Interviewer: The target is the bacillithiol system protein YtxJ: MGFLDIFKTPRDIAKEEIVEVPWHVLGKMDQLDEIVEESKTKPIAIFKHSTRCGISRGVLKLLEKNYNLTDEQLKLYYLDLIQNRDISNEIASRFKVNHESPQMIVIKNGAVVHHDSHHSIEASHLEKFI

The starting binder is: GKEEFIKRYKEAVSELKSKLSEEEIEKILYEDFGSSSAKIFLIGMEGDEEEAFEEAEKINPYFIDELEDLVKELKQ

Co-folded model of the target and the binder:
């Protein structure tokens, strides 16, 4: 900490560094075509969440607490599985990934390059794709 | 452990089958919880709860909690 930081507590400094997670809602089937195209220029991540599952809720909280990427580095999508079962099924079919919940999928150049499920989902795992 | 899993599995399946067919349970598990959950359920329905436990330990140790969460939701 520099001299000017004397006026701020460690907690105040941490709060200033908290960035709201830049969620993009995945709620329309044709957004999957957009995702494929976007993935040609930067990594795309899709977080699949089930509101019916307590594990999914806990994983989401931890992910948001630790997330530190910008839209310029990686674009992060949120999919509500309960409201969008058709999109969830299409992701598994089109991208050839076994469906799990919760699940994080990373796409580059129209293909899945990484996926995590359940408690293996960590914000830090996304850093290796930027 | 294994004995607790089998007890919980049998009780949960009994509750679910009072309201849903096996096909309906499988579909809900797949769509709302994942392919691992559906697989483990089917192994146990084929009469091998010990194998279902072993598979759950390998691919989804949260399976039994998920099954019980579904039971709770259907009772509401």
């Amino acid at each position: 900490m520099g001299f000017l930081d004397i006026f701020k507590t460690p907690r105040d400094i941490a709060k200033e560094e908290i960035v709201e997670v830049p969620w993009h809602v995945l709620g329309k089937m044709d957004q999957l075509d957009e995702i494929v195209e976007e993935s040609k220029t930067k990594p795309i991540a899709i977080f699949k969440h089930s509101t019916r599952c307590g594990i999914s809720r806990g994983v989401l909280k931890l992910l948001e607490k630790n997330y530190n990427l910008t839209d310029e580095q990686l674009k992060l999508y949120y999919l509500d599985l309960i409201q969008n079962r058709d999109i969830s099924n299409e992701i598994a079919s089109r991208f050839k990934v076994n469906h799990e919940s919760p699940q994080m999928i990373v796409i580059k150049n129209g293909a899945v390059v990484h996926h995590d499920s359940h408690h293996s989902i960590e914000a830090s795992h996304l850093e290796k794709f930027i | 452990g294994k004995e607790e899993f089998i007890k919980r599995y049998k009780e949960a399946v009994s509750e679910l089958k009072s309201k849903l067919s096996e096909e309906e349970i499988e579909k809900i598990l797949y769509e709302d919880f994942g392919s691992s959950s559906a697989k483990i359920f089917l192994i146990g329905m084929e009469g091998d709860e010990e194998e279902a436990f072993e598979e759950a330990e390998k691919i989804n140790p949260y399976f039994i909690d998920e099954l019980e969460d579904l039971v709770k939701e259907l009772k509401q």

All structures and binding effects here are predictions from computed models, not measurements.

The first design makes the change D32E in the binder's second helix. Asp32 forms salt bridges with the target's Arg52 and Arg85, rests against Arg52 and Ile82, and hydrogen-bonds through its backbone to Ser50. What does D32E do to binding?

Designer: It weakens predicted binding, and the binder can no longer be placed reliably on the target. Glutamate keeps the charge, so its extra length may be a poor fit between the two arginines.

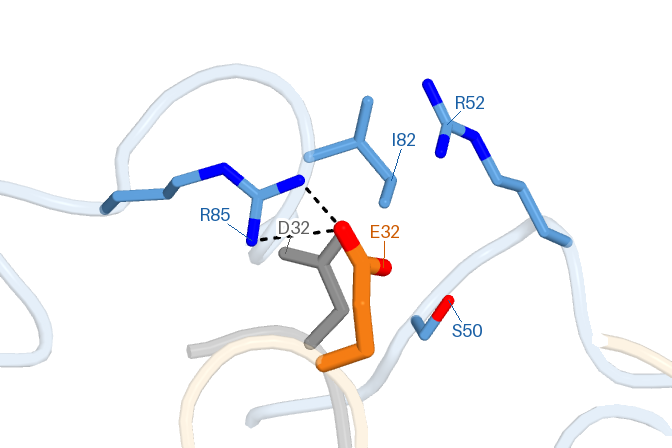
D32E with the target's Ser50, Arg52, Ile82 and Arg85, showing the old side chain in gray, the new one in orange and target residues in blue. These views use one predicted model apiece and draw its polar contacts as dashes; the description keeps to bonds found in a majority of the models.

Interviewer: Leu70, in the binder's fifth helix, only grazes the target's Arg52. Does L70K push affinity up or down?

Designer: Down, in the prediction, with no dependable pose. A positive lysine near Arg52 may be repelled, and losing leucine may also loosen the binder's own packing.

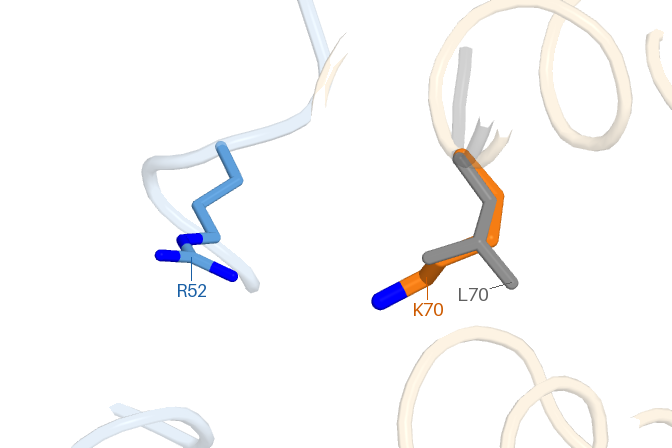
L70K with the target's Arg52.

Interviewer: The binder's Phe33, in the second helix, lies against the target's Arg52 and Cys53 and shares a backbone hydrogen bond with Ser101. The binder's loop residue Tyr62 contacts the target's Ile55, His118 and His119. Do F33Y and Y62V together make the binder stickier?

Designer: No, it is predicted to be less sticky, and its placement is uncertain. The added hydroxyl at 33 may not fit, or valine may cover too little surface at 62. The two effects can't be separated.

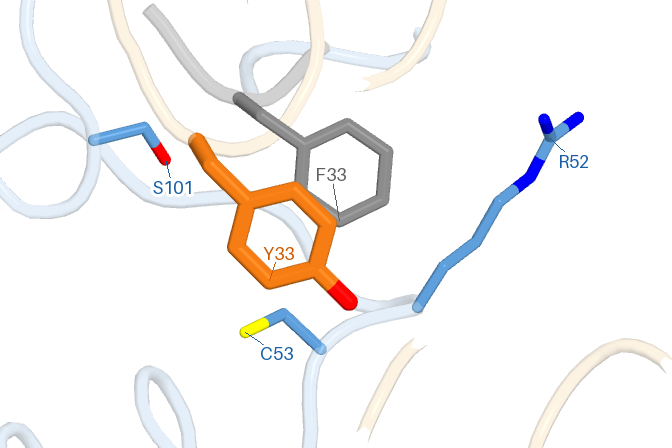
F33Y with the target's Arg52, Cys53 and Ser101.

Interviewer: Another design pairs Y62L, replacing that same tyrosine, with N60D, at a binder loop residue that just brushes the target's His118. What does the pair do to affinity?

Designer: It reduces the computed affinity and leaves no trustworthy contacts to inspect. Losing the aromatic ring or adding a negative charge could each be responsible.

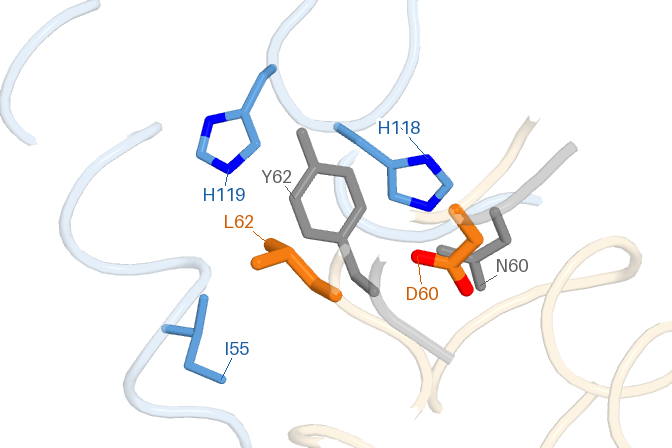
Y62L and N60D with the target's Ile55, His118 and His119.

Interviewer: Back at the binder's Asp32, which bridges the target's Arg52 and Arg85, what does D32S do to binding?

Designer: It weakens modelled binding, and no clear pose emerges. Serine is short and neutral, so losing the salt bridges is the likely cost.

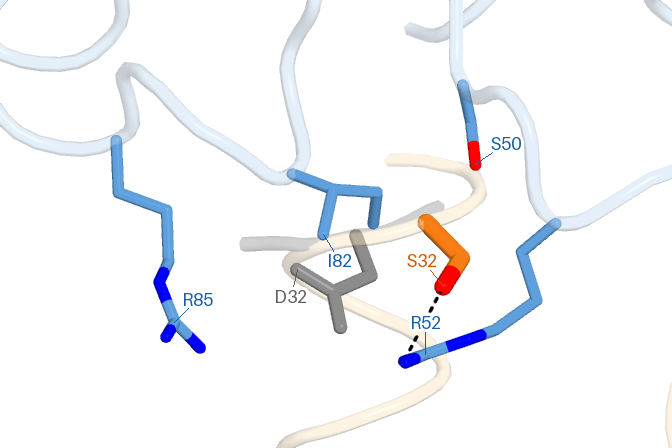
D32S with the target's Ser50, Arg52, Ile82 and Arg85.

Interviewer: Gly34, in the loop after the binder's second helix, lightly touches the target's His99 and Glu100. Which way does G34R push affinity?

Designer: Far down, by prediction, with the binding position unresolved. Arginine might seem a good partner for Glu100, but this turn probably needs glycine's small size or its backbone flexibility.

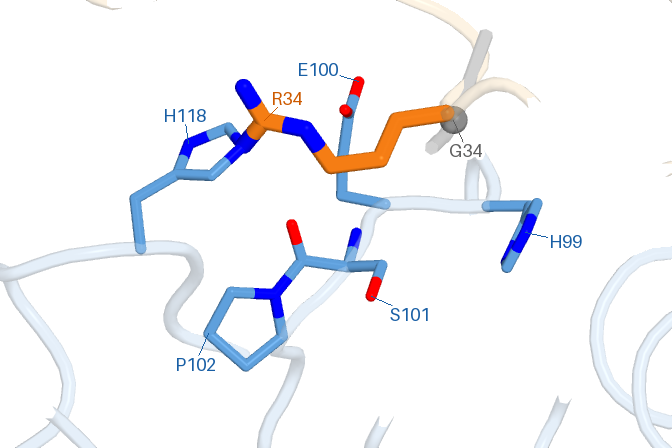
G34R laid onto the earlier design's pose, with the target's His99, Glu100, Ser101, Pro102 and His118.

Interviewer: L70R replaces the binder leucine at the edge of the target's Arg52. Is that stickier?

Designer: No, less sticky in the model, and without a reliable pose. As with lysine, a positive side chain probably suits neither the nearby arginine nor the space leucine fills.

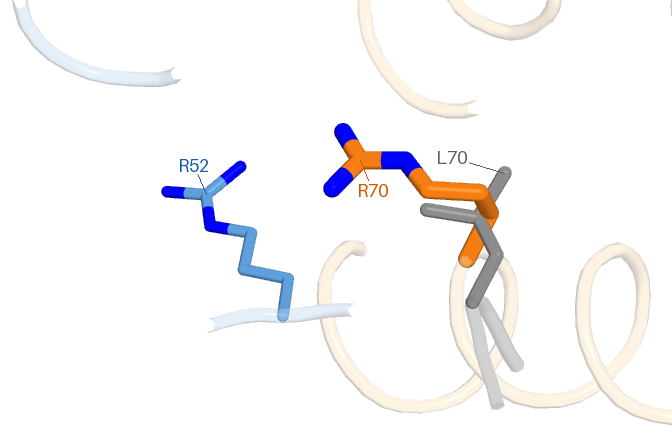
L70R with the target's Arg52.

Interviewer: What does F33H do to affinity, given that the binder's phenyl ring sits against the target's Arg52 and Cys53?

Designer: It reduces predicted affinity. The new contacts are uncertain, but histidine's smaller, more polar ring may cover that patch less well.

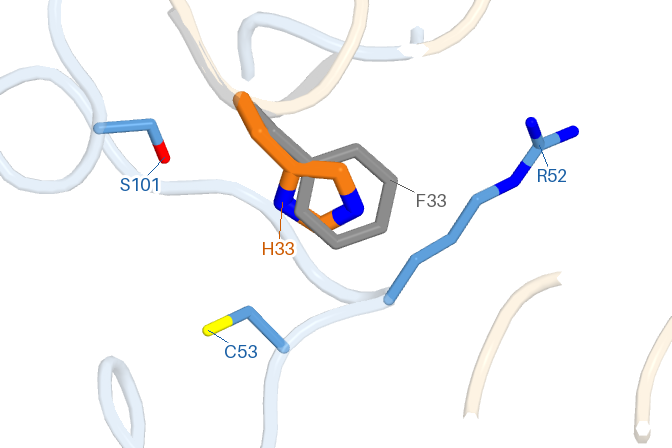
F33H with the target's Arg52, Cys53 and Ser101.

Interviewer: F33M swaps the same ring for a flexible hydrophobic chain. What happens to binding?

Designer: It is expected to weaken, again with no settled pose. Hydrophobicity alone seems insufficient, and a flat, rigid shape may matter. The starting sequence remains the working design.

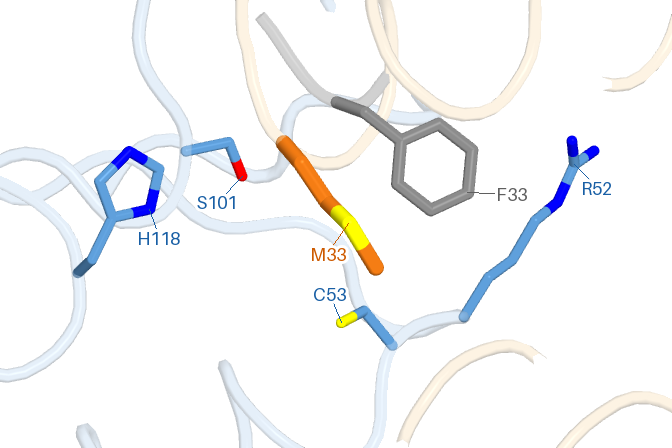
F33M with the target's Arg52, Cys53, Ser101 and His118.

Interviewer: The binder's Asn60 hardly reaches the target's His118. Does N60Y send affinity up or down?

Designer: Up, in the prediction. Tyr60 settles against the target's Ile55 and His118, probably because a broad ring offers more packing surface than a small amide. The binder's Glu31 also gains a hydrogen bond to the target's Asn89, while binder Ser35 loses its bond to target Glu100 and binder Tyr62 leaves His118. N60Y enters the working design.

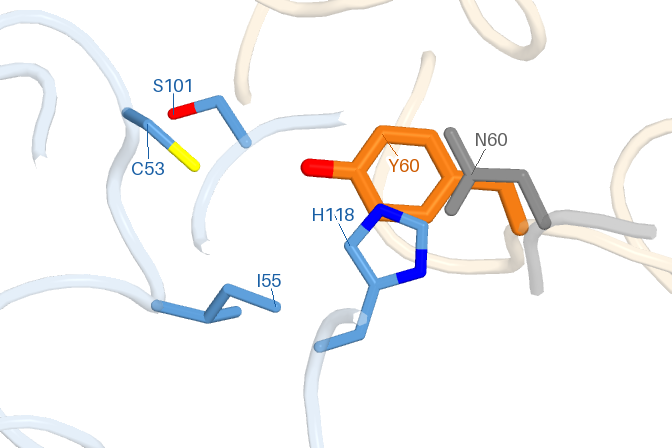
N60Y with the target's Cys53, Ile55, Ser101 and His118.

Interviewer: Glu46, in the binder's third helix, has no lasting target contact, and Glu66, in its fifth, skims the target's Cys53. Do E46K and E66D make it stickier?

Designer: Yes, it is predicted to be much stickier. Asp66 hydrogen-bonds to the backbone of the target's Gly54, which may suit the shorter acid. Lys46 makes no steady contact but could improve the charge balance of this acidic binder. Neither can take the credit alone, and both join the working design.

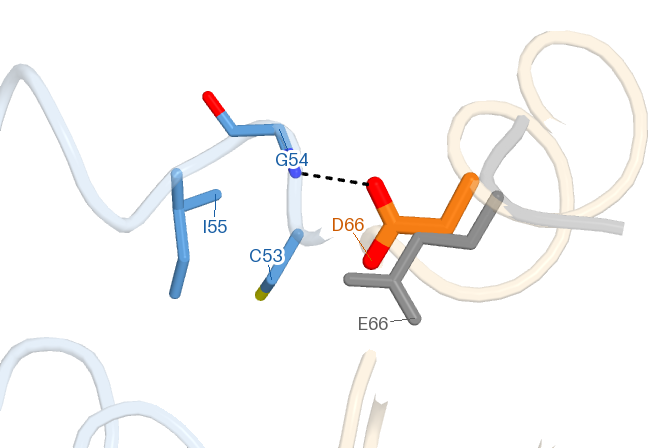
E66D with the target's Cys53, Gly54 and Ile55.

Interviewer: The binder's Tyr60 now covers the target's Ile55 and His118, while Glu73, in the binder's fifth helix, leans on the target's Arg52 and forms a salt bridge with it. What do Y60L and E73Q do to affinity?

Designer: They reduce the computed affinity, so neither stays. Leu60 reaches His118 but not Ile55. Gln73 still rests on Arg52 and hydrogen-bonds to its side chain and backbone, but the salt bridge is gone. Binder Ser35 regains its bond to target Glu100, and binder Tyr62 loses one to target His119. The missing ring, the missing charge or both could explain the drop.

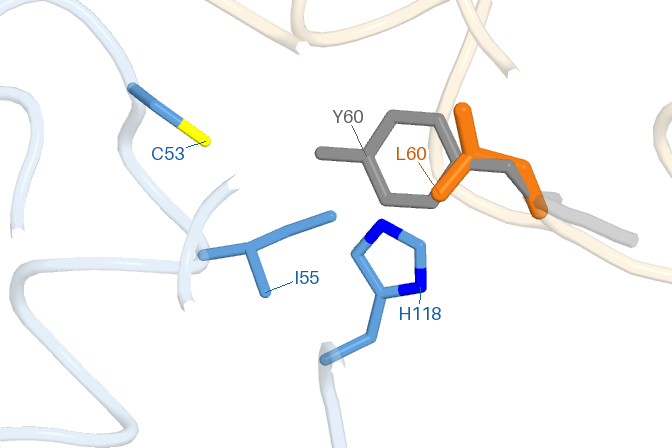
Y60L with the target's Cys53, Ile55 and His118.

Interviewer: The binder's Phe33 still contacts the target's Arg52, Cys53 and Ser101. What does F33L do to binding?

Designer: It greatly weakens predicted binding. Leucine keeps contact with Arg52 and Cys53, but the backbone hydrogen bond to Ser101 disappears. Without the flat ring, this segment may sit less snugly.

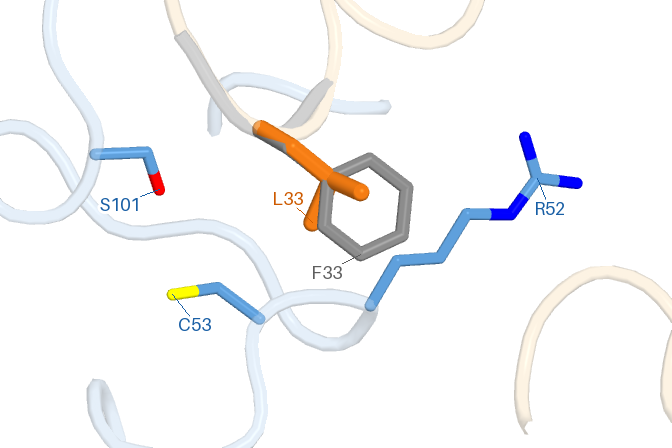
F33L with the target's Arg52, Cys53 and Ser101.

Interviewer: With those same contacts at stake, does F33V move affinity up or down?

Designer: Down, according to the model. Valine keeps all those partners, binder Ser35 gains a bond to target Glu100, and binder Asp66 meets target Cys53. The contacts don't explain the loss, though it fits a preference for phenylalanine's shape.

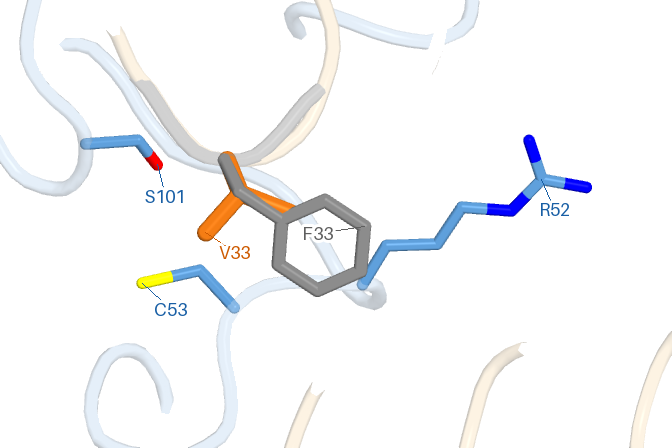
F33V with the target's Arg52, Cys53 and Ser101.

Interviewer: The binder's Leu70 remains in glancing contact with the target's Arg52. Does L70P make the binder stickier?

Designer: No, it is predicted to be far less sticky. Proline grazes Arg52 too, but probably distorts the fifth helix. The binder's Asp32 stops packing against Arg52, and its Tyr62 and Asp66 lose hydrogen bonds to the target's His119 and Gly54, respectively. A salt bridge from binder Asp69 to Arg52 and a bond from binder Ser35 to target Glu100 apparently don't compensate.

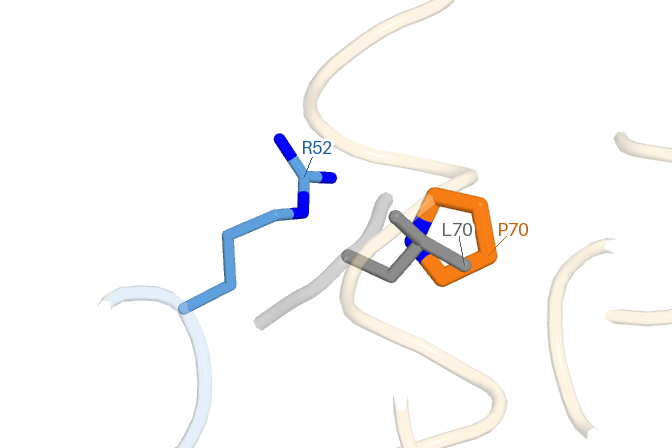
L70P with the target's Arg52.

Interviewer: D32N turns the binder's acid between the target's Arg52 and Arg85 into an amide. What does that do to affinity?

Designer: It sharply reduces the expected affinity, and no convincing pose remains. Asparagine is about the same size but neutral. Together with glutamate and serine, it suggests that both charge and length matter here.

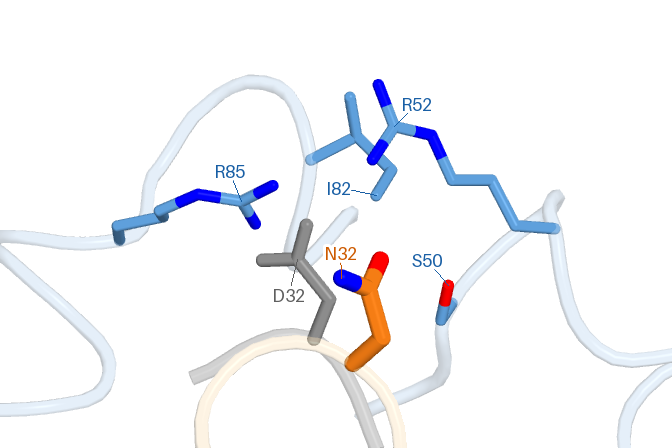
D32N with the target's Ser50, Arg52, Ile82 and Arg85.

Interviewer: Y60N restores the binder's original residue in place of the ring on the target's Ile55 and His118. What does it do to binding?

Designer: It weakens modelled binding a great deal. Asn60 contacts His118 but misses Ile55. The binder's Glu31 and Asp66 lose hydrogen bonds to the target's Asn89 and Gly54, while its Ser35 and Asp69 gain them to the target's Glu100 and Gly54. The larger ring still seems valuable, and the working design keeps it.

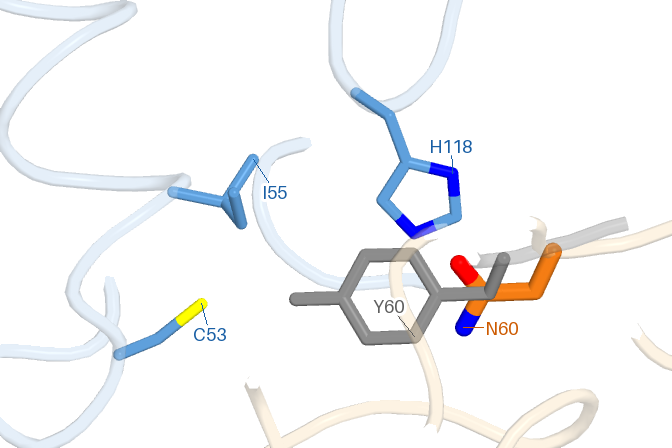
Y60N with the target's Cys53, Ile55 and His118.

Interviewer: Lys10, in the binder's first helix, has no consistent contact with the target. Does K10N push affinity up or down?

Designer: Up, by prediction, so it is carried forward. Asn10 has no steady target contact either. The bond to the target's Gly54 backbone passes from binder Asp66 to Asp69, and binder Ser35 regains its bond to target Glu100. The binder's Glu31 and Tyr62 lose hydrogen bonds to the target's Asn89 and His119. These shifts don't explain the gain, which may be indirect.

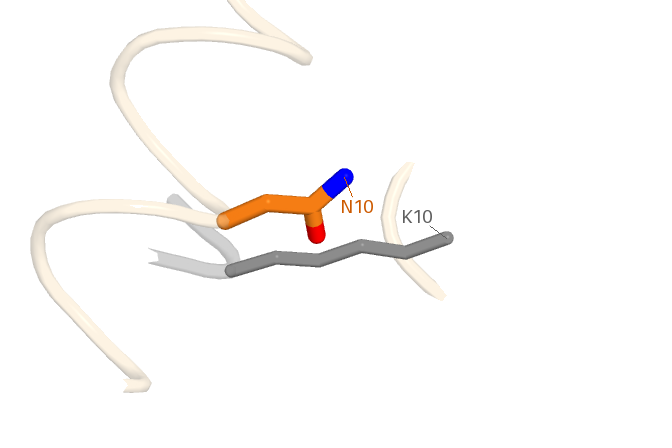
K10N, with no target residue close enough to be drawn.

Interviewer: Which design comes out best overall?

Designer: The one carrying K10N, E46K, N60Y and E66D, which has a confidently modelled interface and is predicted to bind far better than the start: GKEEFIKRYNEAVSELKSKLSEEEIEKILYEDFGSSSAKIFLIGMKGDEEEAFEEAEKIYPYFIDDLEDLVKELKQ

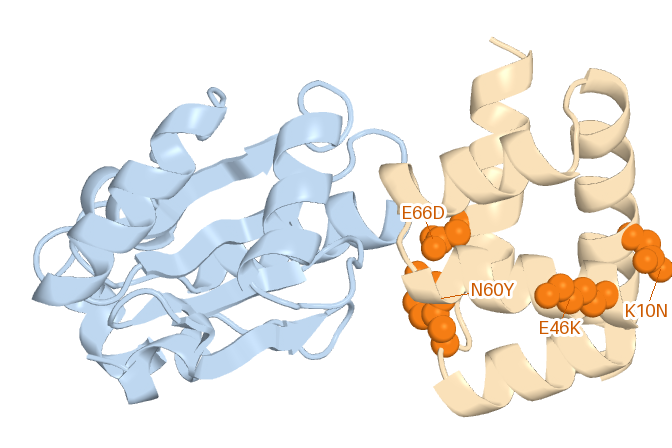
The whole final complex, with the target in pale blue, the binder in pale orange and side chains that differ from the start as orange spheres.

Interviewer: What does this target want from a binder?

Designer: The predictions favor acids facing the target's Arg52 and Arg85, supplied by the binder's Glu31, Asp32 and Glu73, with aspartate preferred over every replacement tried at 32. They favor phenylalanine at binder position 33, against the target's Arg52 and Cys53. Around these, the binder's stretch from Tyr30 to Ser36 hydrogen-bonds to the target's His99, Glu100 and Ser101, largely through its backbone, and Gly34 probably allows that close fit.

They also favor tyrosine at binder position 60. In the final model it covers the target's His118, while the binder's Tyr62 covers Ile55 and His119. An aspartate in the binder's fifth helix can reach the target's Gly54 backbone, although E66D is supported only together with E46K. K10N suggests that positions away from the interface matter too.

The predictions argue against changing the charge or length of the binder's Asp32, replacing Phe33 even with another hydrophobic residue, crowding position 34 with arginine, or trading Leu70 for a positive charge or a proline.